Engineer: This site has a phenylalanine on a helix, with lysines nearby. What are the target and the starting binder?

Analyst: The target is a probable ketosteroid isomerase from Cyanophyceae, and the binder is an antibody Fv. All structures and binding outcomes here are predictions, not laboratory measurements.

Engineer: So the target is: MILKKNMSIETTISEYYNSLAAMNPQGWLDSLAEDAAIYDPVGKPALNPEKDSEKLFTILTKFYSKFEIERESLFIVNHEAAVKWKMTVISKNGKEANAEGITTFKLNEAGKITEVKAYWDENQLKSQLM

The starting Fv, numbered sequentially along each chain, is: VH: QVQLQQSGAELVKPGASVKLSCKASGYTFTDYSMYWVKQRPGQGLEWIGEIDPEDGDTNFNEKFKSKATLTVDKSSSTAYMQLSSLTSEDSAVYYCTRDGHDEYWGQGTLVTVSA VL: DIQMTQSPASLSVSVGETVTITCRASENIFDAVAWYQQKQGKSPQLLVYAGFRRADGVPSRFSGSGSGTQYSLKINSLQSEDFGSYYCQHSIELPYTFGGGTKLEIK

Backbone model:
């Protein structure tokens, strides 16, 4: 029980981000509850992990050669967390773009993510890649 | 400069087969997949399938899976599409196109199926 | 298969006007959409890919936008050389289907 708590919220959030950076759909899915809702960015319809993971990772691998997220701060309260991050992407045609944002997470008692809300300006990233 | 040079127009009879070619130049042939696209006169575009020139792996639109066979010859940097059991529905311009962010198209090959 | 419903099917406009052509995908295609221009008697040419990125050499009067299932190609200040047919295509999963096309005619 003590080791399970120490592998808790921080480990799950690390798995979520490391799997995205490694373009590893199974590792990403392993961090998520089956019924998780992912708002990335907030304002778009929620992604469903099981239905949409293959398409998400198709886009990542098809249009980007590098996808890197630096977690600057992590704050945990009960079964929720907030992460301040910076992101660097390199598109297949060699253009580099940077973004930053804040993402909130909710987790269940089993330590799986049930909700992701990412607060960032996707259009600002896209404008750098034009 | 990247070029995709396609073979000349074909006039063929129903039930026959035809083999179209697409010769690539100006880039490393094995670095990019080759797509094939159909356009009937006055109609839109239909994606037929793709081939990876490195290993010959193919993927097809199910509609064309029994109609088209895709191959490559690495030594001549040439992609081929064979169309079999031709009918009037196969009369069209056929394009090859290179997959990529700076996509290039061949000039098209007209196939006319006429009794 | 993912269906791409393109509208309008045809459009008559004057030089200098702004044109918007739309494609609706039958399911989310995650910006995996390309736009092509085909002039009479010529091969299609890529204008926009990844939903918003202009291909090299494409004038800035062409722009792509949209997300989810709804995507648009906008042509600002139409030029006489812009007439022809326009097609969207998705590339999120096989088969990579095209929209039905839009014929752009100059008044």
């Amino acid at each position: 029980m003590i080791l399970k708590k120490n592998m808790s919220i921080e480990t799950t959030i690390s798995e979520y981000y490391n799997s995205l950076a490694a373009m590893n759909p199974q590792g990403w899915l392993d961090s998520l509850a089956e019924d998780a809702a992912i708002y990335d960015p907030v304002g778009k319809p929620a992604l469903n992990p099981e239905k949409d993971s293959e398409k998400l990772f198709t886009i990542l691998t098809k249009f980007y050669s590098k996808f890197e997220i630096e977690r600057e701060s992590l704050f945990i309260v009960n079964h929720e967390a907030a992460v301040k991050w910076k992101m660097t992407v390199i598109s297949k045609n060699g253009k580099e773009a940077n973004a930053e944002g804040i993402t909130t997470f909710k987790l269940n008692e089993a330590g799986k993510i049930t909700e992701v809300k990412a607060y960032w300006d996707e259009n600002q990233l896209k404008s750098q890649l034009m | 400069q990247v070029q995709l040079q396609q073979s000349g127009a074909e006039l063929v009879k129903p039930g026959a087969s035809v083999k179209l070619s697409c010769k690539a130049s100006g880039y490393t042939f094995t670095d990019y997949s080759m797509y094939w696209v159909k356009q009937r006169p006055g109609q839109g575009l239909e994606w037929i399938g793709e081939i990876d020139p490195e290993d010959g792996d193919t993927n097809f639109n199910e509609k064309f899976k029994s109609k088209a066979t895709l191959t490559v010859d690495k030594s001549s940097s040439t992609a081929y599409m064979q169309l079999s059991s031709l009918t009037s529905e196969d009369s069209a311009v056929y394009y090859c196109t290179r997959d990529g962010h700076d996509e290039y198209w061949g000039q098209g090959t007209l196939v006319t199926v006429s009794a | 298969d993912i269906q791409m419903t393109q509208s309008p099917a045809s459009l008559s406009v004057s030089v200098g006007e702004t044109v918007t052509i739309t494609c609706r995908a039958s399911e989310n295609i995650f910006d995996a959409v390309a736009w092509y221009q085909q002039k009479q008697g010529k091969s299609p040419q890529l204008l926009v890919y990844a939903g918003f990125r202009r291909a090299d050499g494409v004038p800035s009067r062409f722009s792509g936008s949209g997300s989810g299932t709804q995507y648009s190609l906008k042509i600002n200040s139409l030029q006489s050389e812009d007439f022809g047919s326009y097609y969207c295509q998705h590339s999120i999963e096989l088969p990579y289907t095209f929209g039905g096309g839009t014929k752009l005619e100059i008044k």

Each step modifies the parent, the best design so far. Is VL Glu93→Leu expected to increase affinity?

Analyst: Yes, an increase is expected, and this becomes the parent. In CDR-L3, glutamate only grazes target Lys55, whereas leucine packs against Glu54 and Lys55, probably using their hydrocarbon stems. VL Asn28 gains a backbone hydrogen bond to target Lys55 and VL Ala32 meets target Phe63, though VL Ser91 loses its backbone bond to target Lys62.

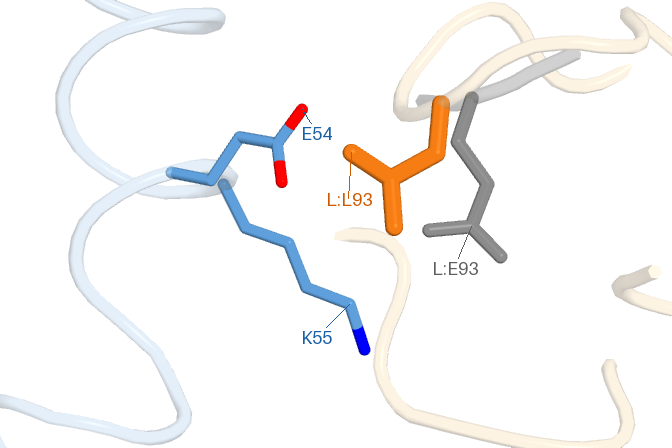
VL Glu93→Leu beside target Glu54 and Lys55, with the old side chain gray, the new orange and the target blue. Dashes in these pictures mark polar contacts in a single prediction; the text follows the consensus of the predictions, so the two can differ.

Engineer: Imagine the parent with VL Leu93→Tyr. How does affinity compare?

Analyst: Predicted affinity is far lower. No reliable pose emerges, so I can only infer that a rigid ring fits against target Glu54 and Lys55 less well than leucine.

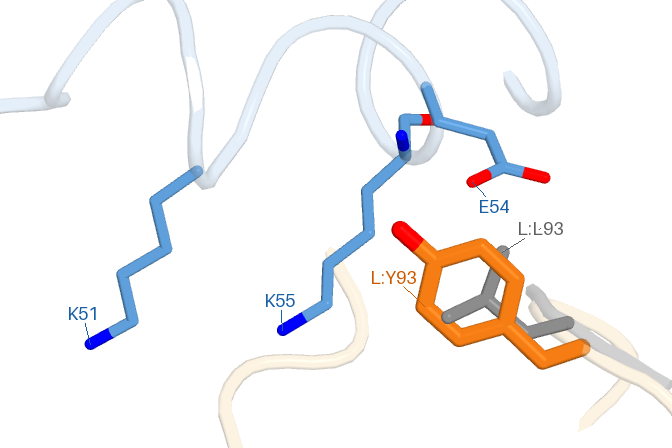
VL Leu93→Tyr with target Lys51, Glu54 and Lys55.

Engineer: How does VL Ala32→Leu + VL Tyr49→Asn rank?

Analyst: Far below the parent in predicted binding, with no trustworthy pose. In the parent, CDR-L1 Ala32 touches target Phe63 and framework Tyr49 hydrogen-bonds to target Asn93. Crowding the first or shortening the second could be responsible.

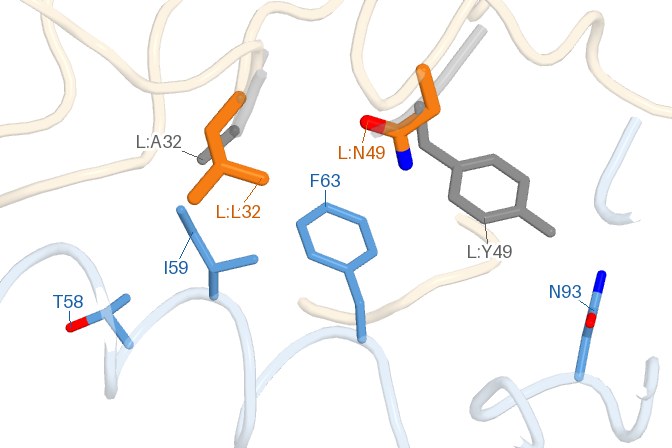
VL Ala32→Leu + VL Tyr49→Asn with target Thr58, Ile59, Phe63 and Asn93.

Engineer: Assess whether VL Asp31→Phe damages binding.

Analyst: It does; predicted binding suffers badly, and the pose is uncertain. This CDR-L1 aspartate forms a salt bridge with target Lys126, which phenylalanine cannot replace.

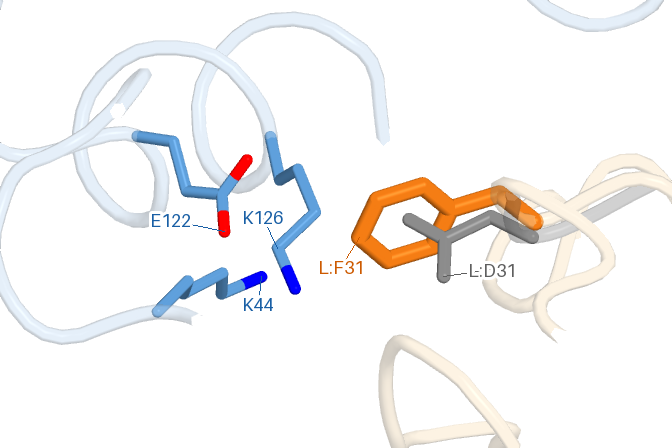
VL Asp31→Phe with target Lys44, Glu122 and Lys126.

Engineer: What does VL Ile92→Gln do to affinity?

Analyst: It sharply reduces predicted affinity, leaving no dependable pose. This CDR-L3 isoleucine lies against Lys55, Thr58 and Ile59 on the target helix. A polar amide probably suits that greasy patch poorly.

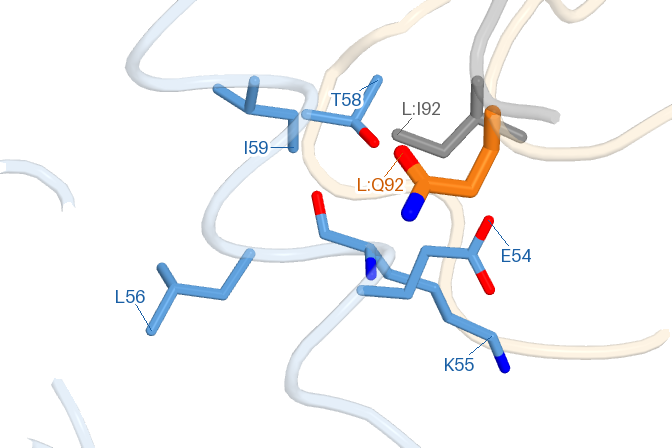
VL Ile92→Gln with target Lys55, Thr58 and Ile59.

Engineer: Does VL Asp31→Trp tighten or loosen the modelled complex?

Analyst: It loosens it greatly. Tryptophan packs on target Glu122 and Lys126, but the salt bridge goes, as does the contact of VH His101 with target Lys92. Both aromatics fare poorly here, suggesting that the charge pair matters more than added surface.

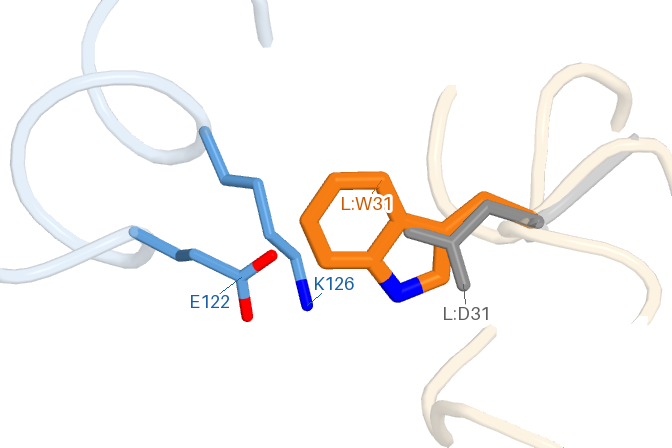
VL Asp31→Trp with target Glu122 and Lys126.

Engineer: Is VL Ala50→Val expected to increase affinity?

Analyst: No, a decrease is expected. Either side chain at this CDR-L2 position touches target Phe63, and the variant even adds hydrogen bonds from VL Ser91 and Tyr96 to target Lys62. The contacts don't explain the drop; perhaps a branched residue is too bulky beside the ring.

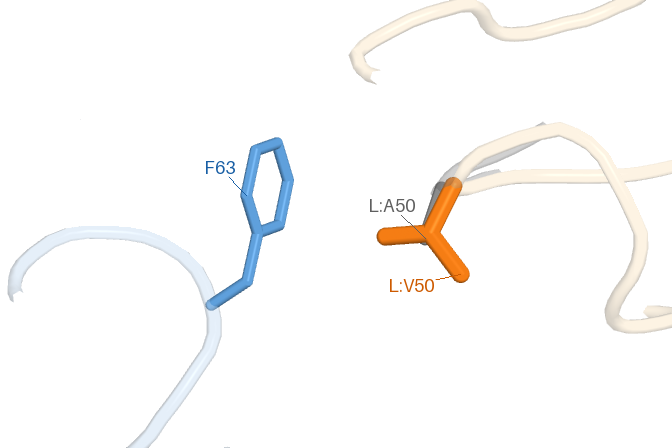
VL Ala50→Val with target Phe63.

Engineer: Imagine VL Ile92→Gly + VL Leu93→Asn. How does that compare?

Analyst: Far lower predicted affinity, and the binder cannot be placed confidently. Together they remove the hydrophobic side chains covering target Glu54, Lys55, Thr58 and Ile59, a likely cause, though their shares are unknown.

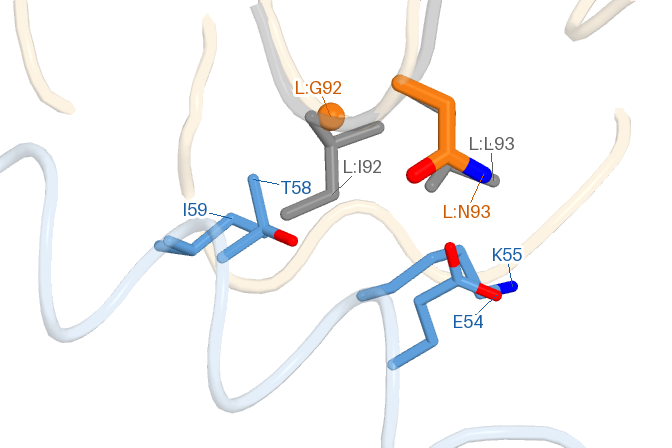
VL Ile92→Gly + VL Leu93→Asn with target Glu54, Lys55, Thr58 and Ile59.

Engineer: Where does VH His101→Tyr + VL Arg53→Ile rank?

Analyst: Above the parent in predicted binding, so both carry forward. In CDR-H3, histidine touches target Lys92, while tyrosine also reaches Asn93. In CDR-L2, isoleucine keeps arginine's packing on target Leu129, gives up its hydrogen bonds to Ser91, Asn93 and the Leu129 backbone, and removes a positive charge near Lys95. VL Tyr49 also gains packing on target Phe63 and Asn93. Wider packing and less repulsion may both help.

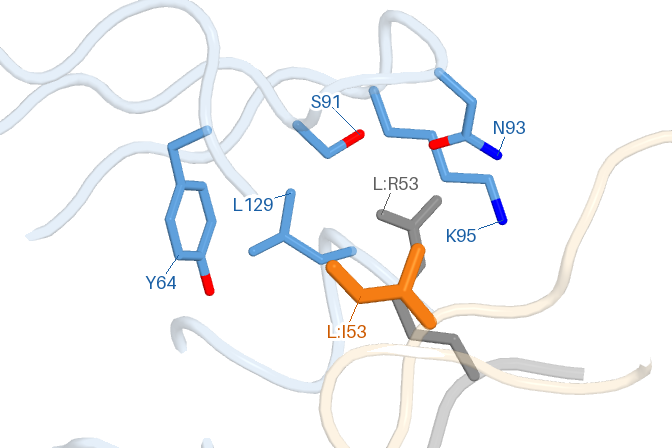
VL Arg53→Ile with target Ser91, Asn93, Lys95 and Leu129.

Engineer: Does VL Tyr49→Gln + VL Phe52→Trp damage binding?

Analyst: It doesn't; predicted binding is about the same, and the parent stays. Glutamine keeps contact with target Phe63 but loses tyrosine's hydrogen bonds to Asn93. In CDR-L2, tryptophan adds target Met130 to phenylalanine's contacts with Lys126 and Leu129. Gain and loss may cancel.

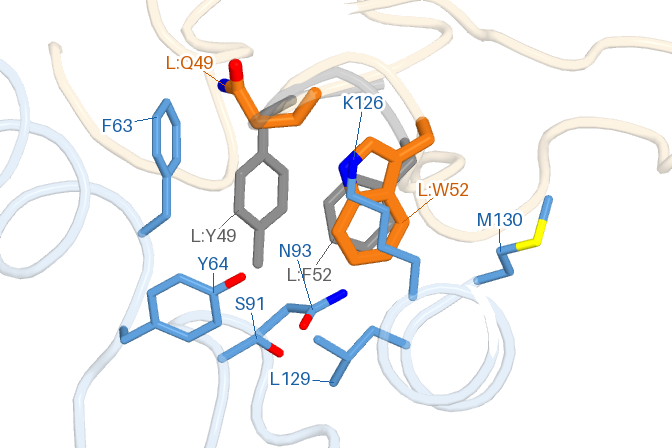
VL Tyr49→Gln + VL Phe52→Trp with target Phe63, Asn93, Lys126, Leu129 and Met130.

Engineer: What does VH Asp102→Glu + VL Arg54→Leu do to affinity?

Analyst: It reduces it, in the prediction. Neither acid at VH 102 contacts the target steadily. In CDR-L2, Arg54 makes backbone hydrogen bonds with target Asn93 and Lys95, and leucine makes no lasting contact. That loss is the likelier cause, but it isn't isolated.

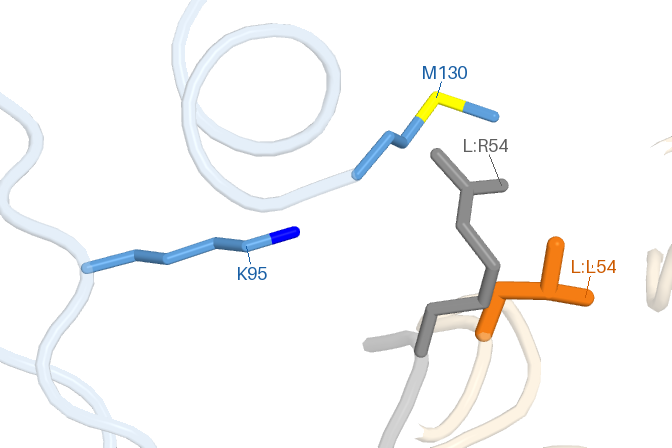
VL Arg54→Leu with target Lys95 and Met130.

Engineer: Does VH Asp102→Ala + VH Glu103→Pro + VL Ile53→Met tighten or loosen the modelled complex?

Analyst: It tightens it, giving a new parent. Flexible methionine keeps target Leu129 and also reaches Tyr64 and Ser91. The CDR-H3 positions have no steady target contact before or after, but may reshape the loop, since VH Tyr101 now meets target Phe63. VL Ala32 and Tyr49 lose some contact. No single replacement can take the credit.

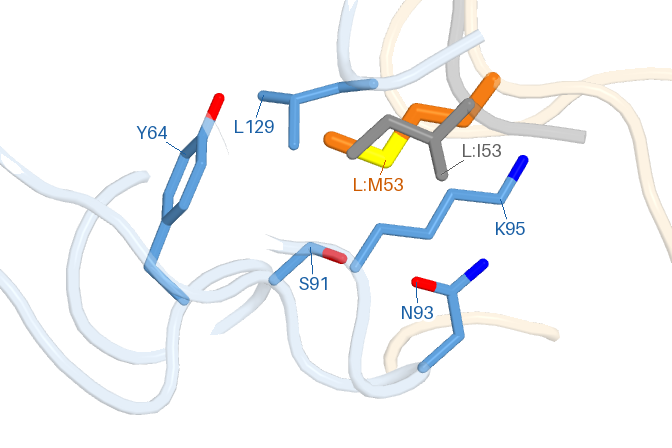
VL Ile53→Met with target Tyr64, Ser91 and Leu129.

Engineer: Is VH Gly100→Asn + VL Glu27→Ile expected to increase affinity?

Analyst: No, a large decrease is expected. In CDR-H3, asparagine only skims target Lys62, as glycine does. In CDR-L1, isoleucine forfeits glutamate's salt bridge with target Lys55. The bridge from VH Asp99 to target Lys62 also disappears, so lost charge pairing is a plausible cause.

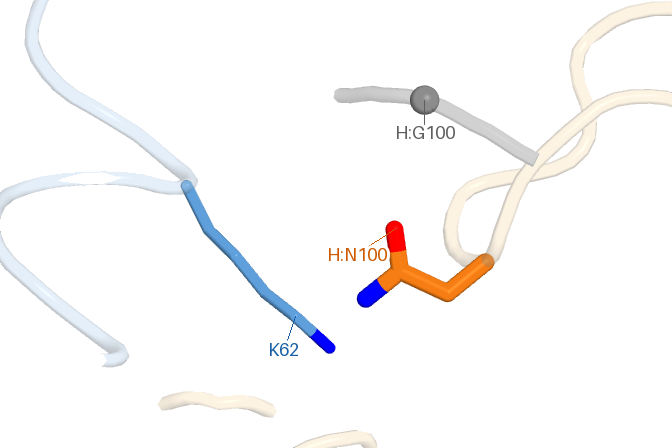
VH Gly100→Asn near target Lys62, with the old binder laid onto the new pose.

Engineer: Imagine VH Tyr101→Leu + VL Ala32→Phe. How does affinity compare?

Analyst: It is predicted to be much lower. Leucine keeps target Phe63 and Lys92 but loses Asn93. Phenylalanine presses on target Ile59, Lys62 and Phe63, where alanine makes only glancing contact. The pose shifts, and VL Tyr49 and Phe52 lose packing. The ring may wedge the partners out of alignment.

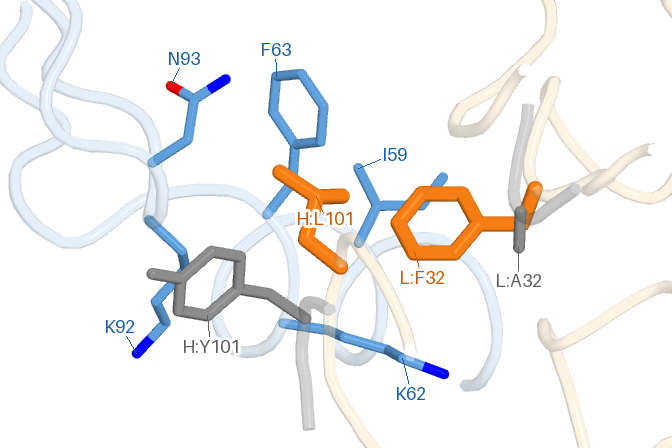
VH Tyr101→Leu + VL Ala32→Phe with target Ile59, Lys62, Phe63, Lys92 and Asn93.

Engineer: How does VH Gly100→Met + VL Ser91→Trp rank?

Analyst: Below the parent in predicted binding. Methionine finds no steady contact. In CDR-L3, tryptophan packs on target Thr58, Ile59 and Lys62, where serine hardly touches the helix. But VH Tyr101 leaves target Phe63 and Asn93, and VL Tyr49 loses its bond to Asn93. The new contacts seem to cost better ones.

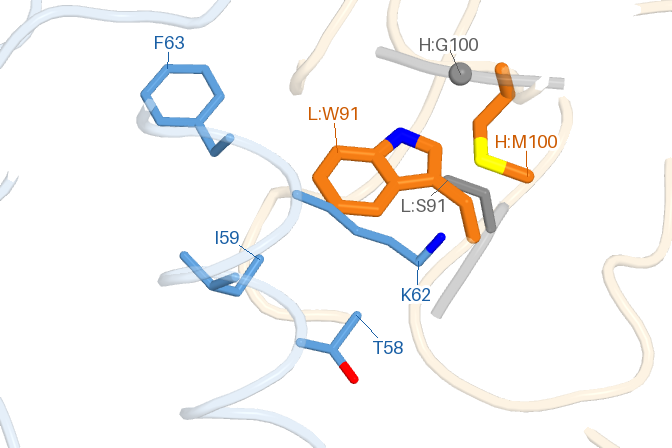
VH Gly100→Met + VL Ser91→Trp with target Thr58, Ile59, Lys62 and Phe63.

Engineer: Assess whether VH Asp57→Glu + VL Ser91→Asp damages binding.

Analyst: It does; predicted binding falls steeply. The CDR-H2 position has no steady contact either way. VL Asp91 gains a salt bridge and backbone hydrogen bond with target Lys62, but VH Asp99 loses its own bridge there. The acids may compete, and burying another charge could be costly.

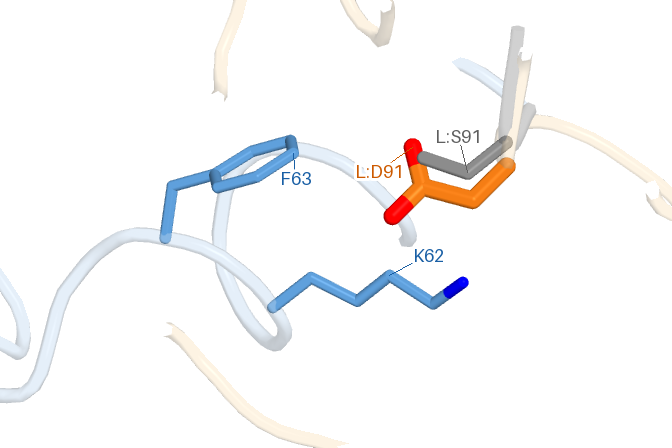
VL Ser91→Asp with target Lys62 and Phe63.

Engineer: What does VH Gly100→Pro + VL Ala50→Leu + VL Met53→Phe do to affinity?

Analyst: It greatly reduces predicted affinity. Proline still just brushes target Lys62, and leucine still touches Phe63. Phenylalanine keeps target Leu129 but trades Tyr64 and Ser91 for Met130. VH Tyr101, VL Tyr49 and VL Phe52 each lose packing. Crowding at VL 50 would fit the valine result, but any of these replacements could contribute.

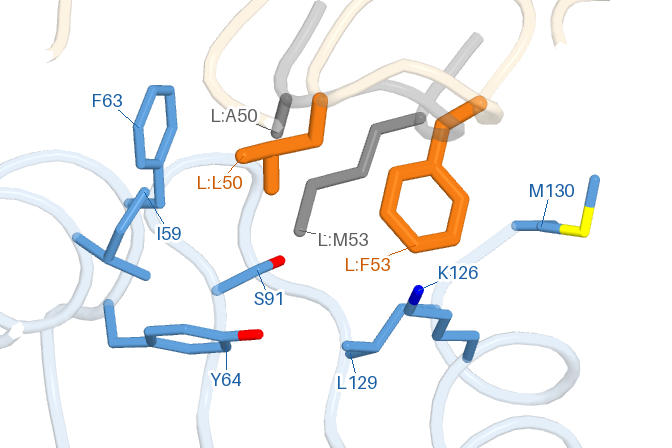
VL Ala50→Leu + VL Met53→Phe with target Phe63, Tyr64, Ser91, Leu129 and Met130.

Engineer: Which design is best overall?

Analyst: The one carrying VH His101→Tyr + VH Asp102→Ala + VH Glu103→Pro + VL Arg53→Met + VL Glu93→Leu. Its interface is confidently modelled, and its predicted binding is far better than the starting design's.

Its sequence is: VH: QVQLQQSGAELVKPGASVKLSCKASGYTFTDYSMYWVKQRPGQGLEWIGEIDPEDGDTNFNEKFKSKATLTVDKSSSTAYMQLSSLTSEDSAVYYCTRDGYAPYWGQGTLVTVSA VL: DIQMTQSPASLSVSVGETVTITCRASENIFDAVAWYQQKQGKSPQLLVYAGFMRADGVPSRFSGSGSGTQYSLKINSLQSEDFGSYYCQHSILLPYTFGGGTKLEIK

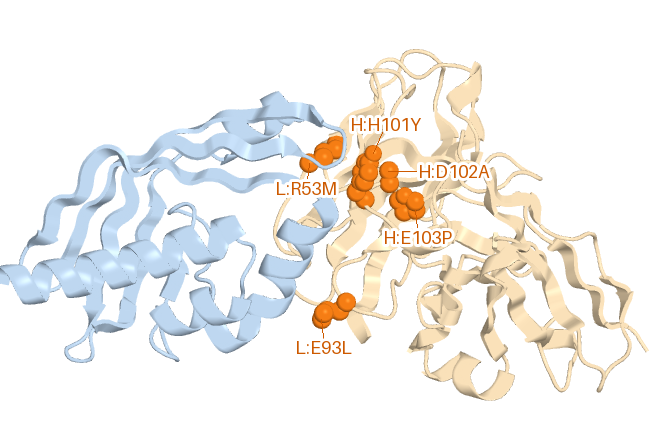
The final complex, with the target pale blue, the binder pale orange and side chains that differ from the start as orange spheres.

Engineer: What does this target want from a binder?

Analyst: The predictions favor hydrophobic cover for the target helix from Asp52 to Ile59, supplied by VL Phe30, Ile92 and Leu93. They favor acids facing its lysines: VL Glu27 at Lys55, VL Asp31 at Lys126 and VH Asp99 at Lys62. Around target Phe63, the best design has small VL Ala50, with VL Tyr49 and VH Tyr101 reaching on to target Asn93. Target Leu129 is covered by VL Phe52 and flexible, uncharged VL Met53.

They disfavor aromatics at VL 31, tyrosine at VL 93, a polar residue at VL 92 and extra bulk at VL 50. Enlarging VL Ala32, VL Ser91 or VH Gly100 also looks risky, although those replacements appear only in combinations. Added contacts offer little predicted benefit when they displace the salt bridges and packing already in place.